# Designing a nanobody against a Roadblock/LAMTOR2 domain

The target is a Roadblock/LAMTOR2 domain-containing protein from Dimargaritaceae.

Target sequence: MLQQNTLVKVLNQALSGGVDTVVLFNRKGEVHTSVSNHPDSIQHGAIVSTILSQSCNILVDEFHQNALKENLQYSILIFEEGKVGIALAGRGVIGLMASMDTPTGNLRLKLKSLQKHLQEPLDTVDPELF

Starting nanobody, numbered sequentially along the chain: DVQLVESGGGLVQPGGSLRLSCAASGRTLINPPMGWFRQAPGKAREFVVAITWDGKTKDAVSLEGRFTISRDNAKNTVYLQINSLRPEDTAVYYCASSAINSVRYIERYPDDLYWGQGTLVTVSS

All structures and binding outcomes here are predicted from models of the complex, not measured.

## Candidate 1

In the binder's CDR3, N101 packs against target V31 and H32 and hydrogen-bonds to their backbone. What does N101→R do?

Predicted binding is essentially unchanged, so the starting design stays. Arginine keeps the packing and the backbone-to-backbone bond with H32 but loses the side-chain bond to V31. Gains and losses elsewhere may cancel out.

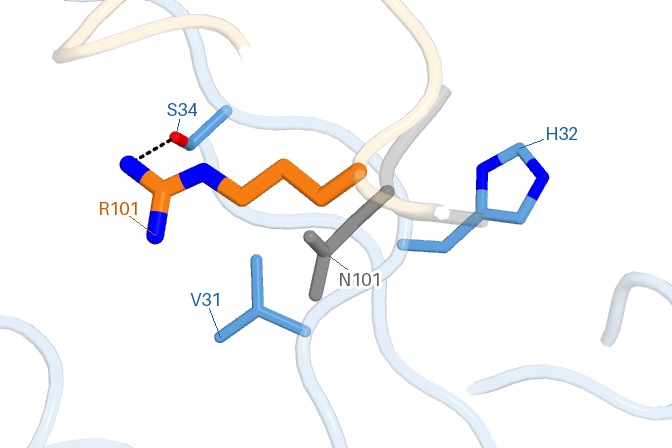
N101→R beside target V31, H32 and S34, with the old side chain gray, the new one orange and target residues blue. The close-ups each come from a single predicted structure, whose polar contacts are dashed; the text follows the consensus of the predictions, so the two can differ.

## Candidate 2

Binder I100 packs against target Q4 and H32, while binder Y114 rests on Q4 and hydrogen-bonds to N5. How does I100→S with Y114→R fare?

Predicted affinity decreases sharply, and the pair is dropped. No reliable pose emerges. Both substitutions replace surfaces that meet Q4, so either could be responsible.

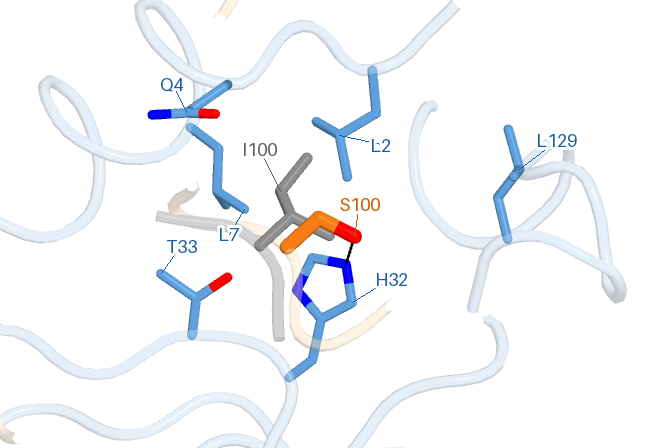
I100→S near target Q4, H32 and T33.

## Candidate 3

Binder Y109, also in CDR3, lies against target L129. What if Y109→E accompanies I100→L, at the contact with Q4 and H32?

The modelled interaction holds steady, and neither is kept. Leucine preserves both contacts, as suits a hydrophobic side chain of the same size. Glutamate finds no lasting partner, suggesting that the tyrosine's packing is dispensable.

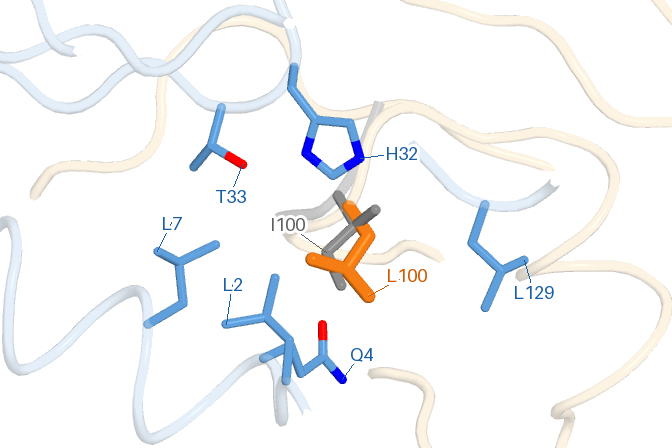
I100→L near target Q4, L7 and H32.

## Candidate 4

S102 in the binder's CDR3 only grazes target L129. What follows from S102→R?

Predicted binding is stronger, making this the best design so far. Arginine packs against L129 and hydrogen-bonds to the backbone of target V31. Its long chain and hydrogen-donating tip probably bridge a gap that serine cannot span.

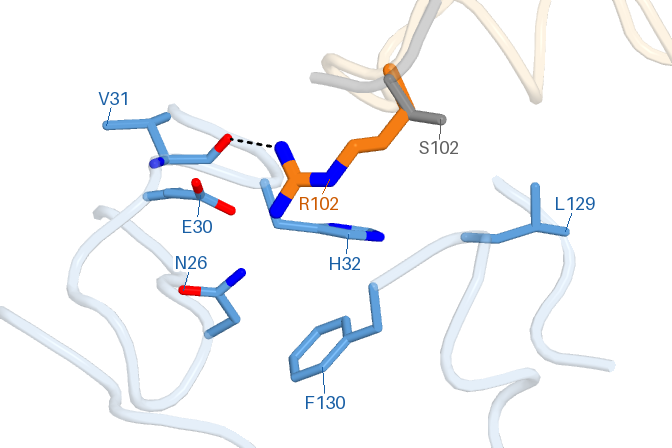
S102→R among target E30, V31, H32 and L129.

## Candidate 5

With R102 in place, binder I100 still touches target Q4 and H32. Does I100→V make a difference?

Predicted affinity scarcely moves, and isoleucine stays. Valine loses the Q4 packing, and binder T28 loses a hydrogen bond to target N12. The remaining hydrophobic contact with H32 appears sufficient.

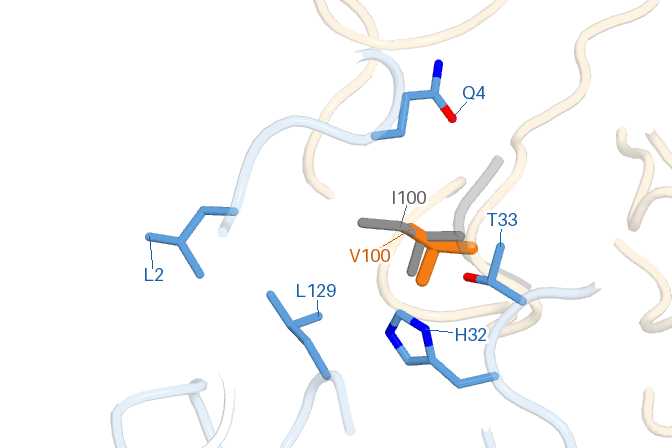
I100→V near target Q4 and H32.

## Candidate 6

L29 in the binder's CDR1 brushes target V8, S34 and V35. What happens when L29→A joins I100→P, beside Q4 and H32?

The pair is expected to reduce affinity greatly and is set aside. The model finds no dependable arrangement. Proline might distort CDR3 where its backbone bonds to the target, though its effect cannot be separated from alanine's.

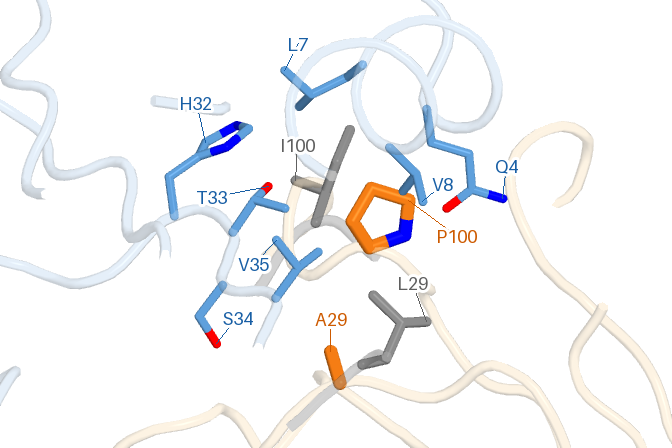
I100→P and L29→A, overlaid on the earlier pose, near target Q4, V8, H32 and S34.

## Candidate 7

Binder I30 in CDR1 lies against target S34, V35, S36, S41 and G45. How does I30→R perform with I100→Y, at the Q4 and H32 contact?

The modelled interaction gets much weaker, so both are discarded. With no trustworthy pose, crowding by one or both larger side chains is only a guess.

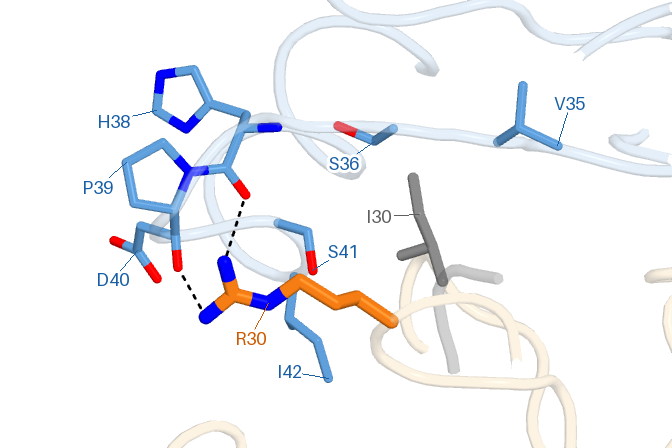
I30→R near target V35, S36, S41 and I42.

## Candidate 8

W53 in the binder's CDR2 packs against target V31 and S49, and binder Y109 against L129. What comes of W53→H with Y109→N?

Predicted binding stays about level, leaving the best design so far in place. Both smaller residues only skim their former partners, so neither original ring seems essential.

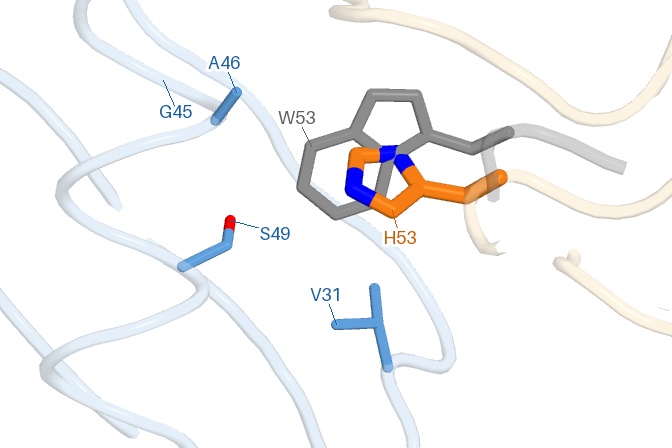
W53→H near target V31 and S49.

## Candidate 9

Binder R104 in CDR3 forms a salt bridge with target E128 and, like Y109, packs against L129. What is the effect of R104→V with Y109→K?

This is predicted to weaken binding severely and is not adopted. No credible pose results. Since position 109 tolerates glutamate and asparagine, losing the salt bridge is a plausible cause, but lysine may contribute.

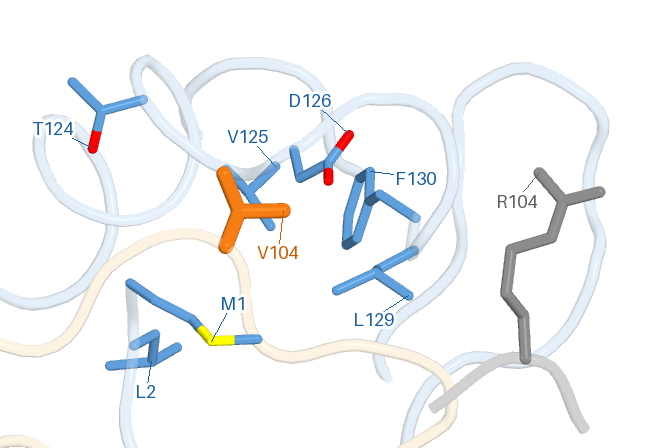
R104→V, overlaid on the earlier pose, near target D126, L129 and F130.

## Candidate 10

In the binder's CDR1, N31 lightly touches target I42 and P32 has no consistent contact. What do N31→F and P32→M bring?

Predicted affinity increases, and both carry forward with R102. Phenylalanine settles against target V23, V31, S34, V48 and S49, while methionine makes no steady contact. Covering this valine-rich patch probably outweighs a few contacts lost elsewhere, although removing proline could also help reshape the loop.

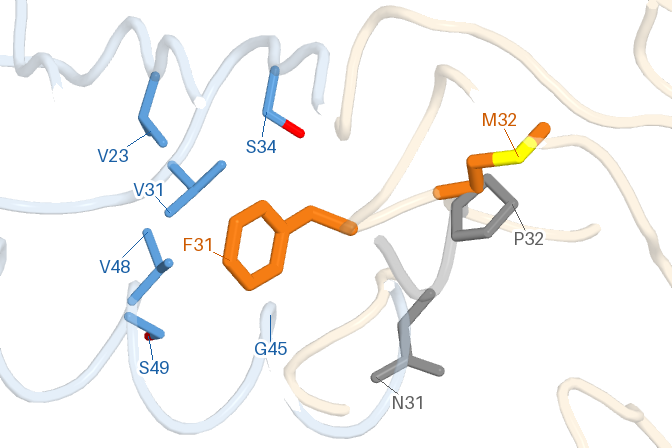
N31→F and P32→M, with the old binder overlaid on the new pose, near target V23, V31, S34 and V48.

## Candidate 11

Binder L29 still brushes target V8, S34 and V35, and I100 packs against Q4 and H32. How do L29→W and I100→T fare together?

Predicted binding is far weaker, and the pair is dropped. Tryptophan packs against V8, while threonine keeps H32 and hydrogen-bonds to Q4. Both I100's and binder Y114's packing on Q4 disappear, which may matter, but the contacts hardly explain so large a decline.

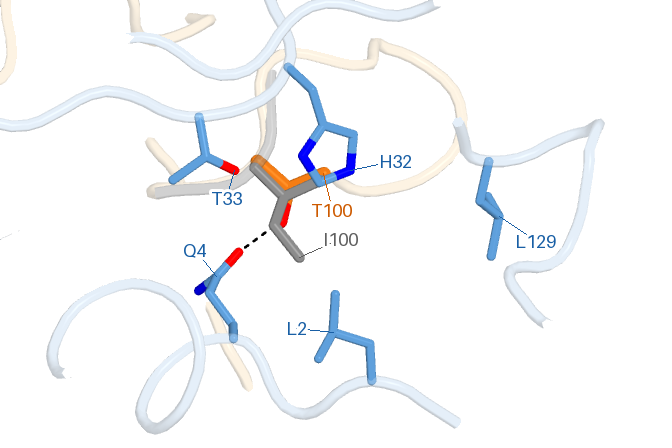
I100→T near target Q4, H32 and T33.

## Candidate 12

Binder I30 now packs against target S34, S36 and S41, with a backbone hydrogen bond to S34. What if I30→G is combined with L29→S, at the light contact around V8?

Predicted affinity is much the same, and neither is retained. Serine has no regular partner and glycine only grazes S41. New hydrogen bonds from binder A99 to target T33 and from binder R102 to target E30 may compensate.

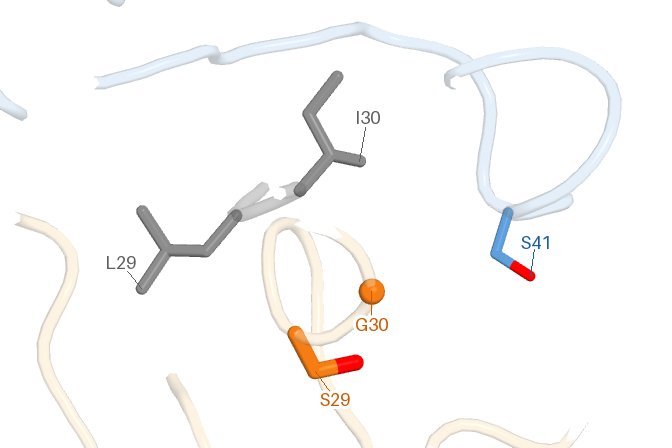
I30→G and L29→S, with the old binder overlaid on the new pose, near target S41.

## Candidate 13

Binder R102 bonds to the backbone of target V31 and F130 and packs against H32 and L129. What does R102→S do alongside I30→L, next to S34, S36 and S41?

The modelled interaction gets far weaker, so both are rejected. Leucine keeps much of isoleucine's footing, but serine merely brushes L129. Given candidate 4, the missing arginine is the likelier cause.

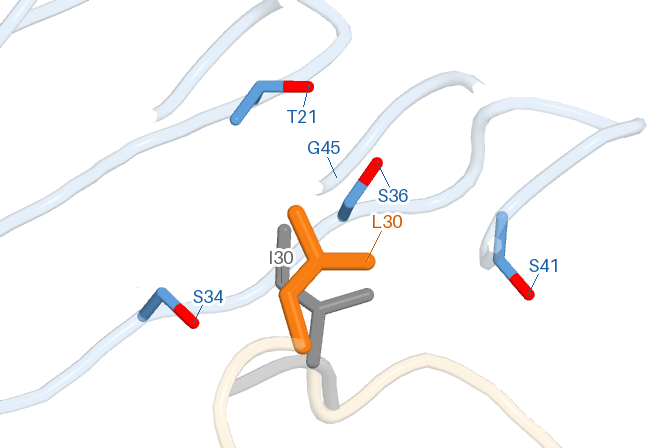
I30→L near target S34, S36, S41 and G45.

## Candidate 14

What does I100→T do alone, where the binder's isoleucine meets target Q4 and H32?

It is expected to reduce affinity, though less than in candidate 11, implying that L29→W adds to that loss. Isoleucine stays. Threonine again hydrogen-bonds to Q4, while binder Y114 loses its packing there. Because similarly shaped valine is tolerated, the hydroxyl's polarity is the probable liability.

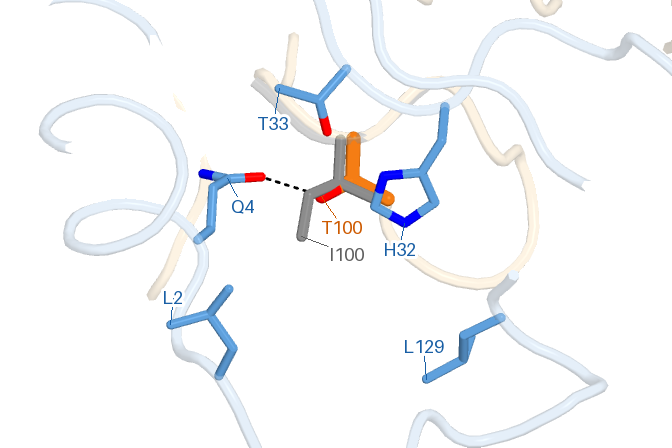
I100→T beside target L2, Q4 and H32.

## Candidate 15

Binder S98 in CDR3 hydrogen-bonds to target Q4, and Y109 packs against L129. What results from S98→N with Y109→L?

Predicted affinity decreases steeply, and neither is kept. No convincing pose remains to explain it. Asparagine might crowd Q4, but neither substitution is tested alone.

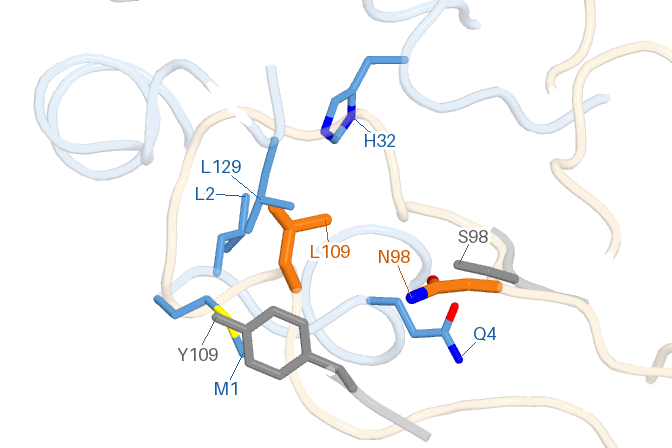
S98→N and Y109→L, overlaid on the earlier pose, near target Q4, H32 and L129.

## Candidate 16

Binder I30 contacts target S34, S36 and S41, whereas nearby binder P33 has no stable partner. How does I30→G fare with P33→A?

The pair is predicted to strengthen binding and is kept. Glycine only skims S34 and H44, and alanine makes no steady contact. However, binder F31 now packs against target H44, and the backbones of binder L29 and framework N73 bond to target H44 and S41, respectively. A more flexible CDR1 may seat better, despite lost contacts with target Q4 and S49. Glycine brings no net gain in candidate 12, so it cannot take sole credit.

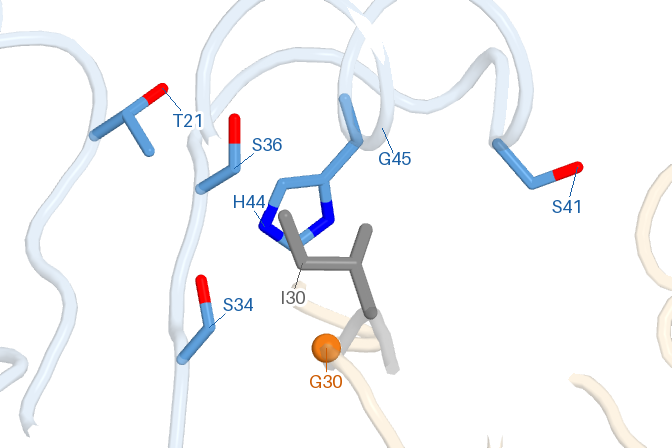
I30→G near target S34, S41, H44 and G45.

## The best design

Candidate 16 is the best overall, carrying I30→G, N31→F, P32→M, P33→A and S102→R. Its modelled interface is confident, and its predicted binding is far stronger than the starting design's.

Final sequence: DVQLVESGGGLVQPGGSLRLSCAASGRTLGFMAMGWFRQAPGKAREFVVAITWDGKTKDAVSLEGRFTISRDNAKNTVYLQINSLRPEDTAVYYCASSAINRVRYIERYPDDLYWGQGTLVTVSS

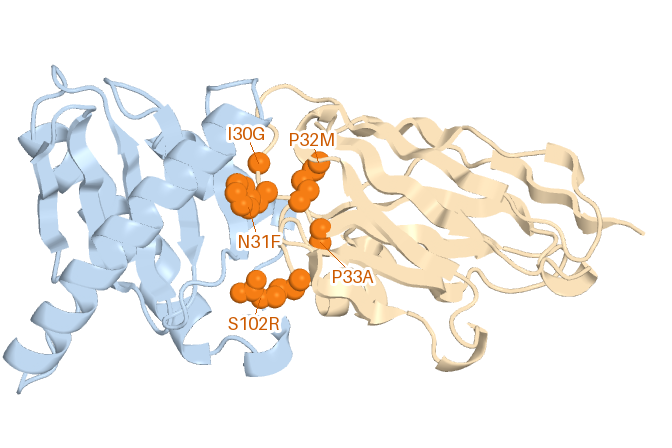
The final complex, with the target pale blue, the binder pale orange and substituted side chains as orange spheres.

## What this target wants

The predictions favor a CDR3 that hydrogen-bonds to target Q4 and the backbone of V31 and H32. Binder position 100 suits a medium-sized hydrophobic residue: isoleucine, leucine or valine. Position 102 favors arginine, which reaches both that backbone and target L129. R104 and R108 pair with target E128, and S98 and Y114 seem worth preserving, though none is tested alone.

In CDR1, the models favor phenylalanine at 31 against target V31, S34, H44 and V48, together with G30, M32 and A33. Binder positions 53 and 101 tolerate some change, as does 109 with glutamate or asparagine.

The predictions argue against threonine at 100, serine at 102 and, in combination, tryptophan at 29. Serine, proline and tyrosine at 100 and arginine at 30 are also suspect, but appear only in paired substitutions.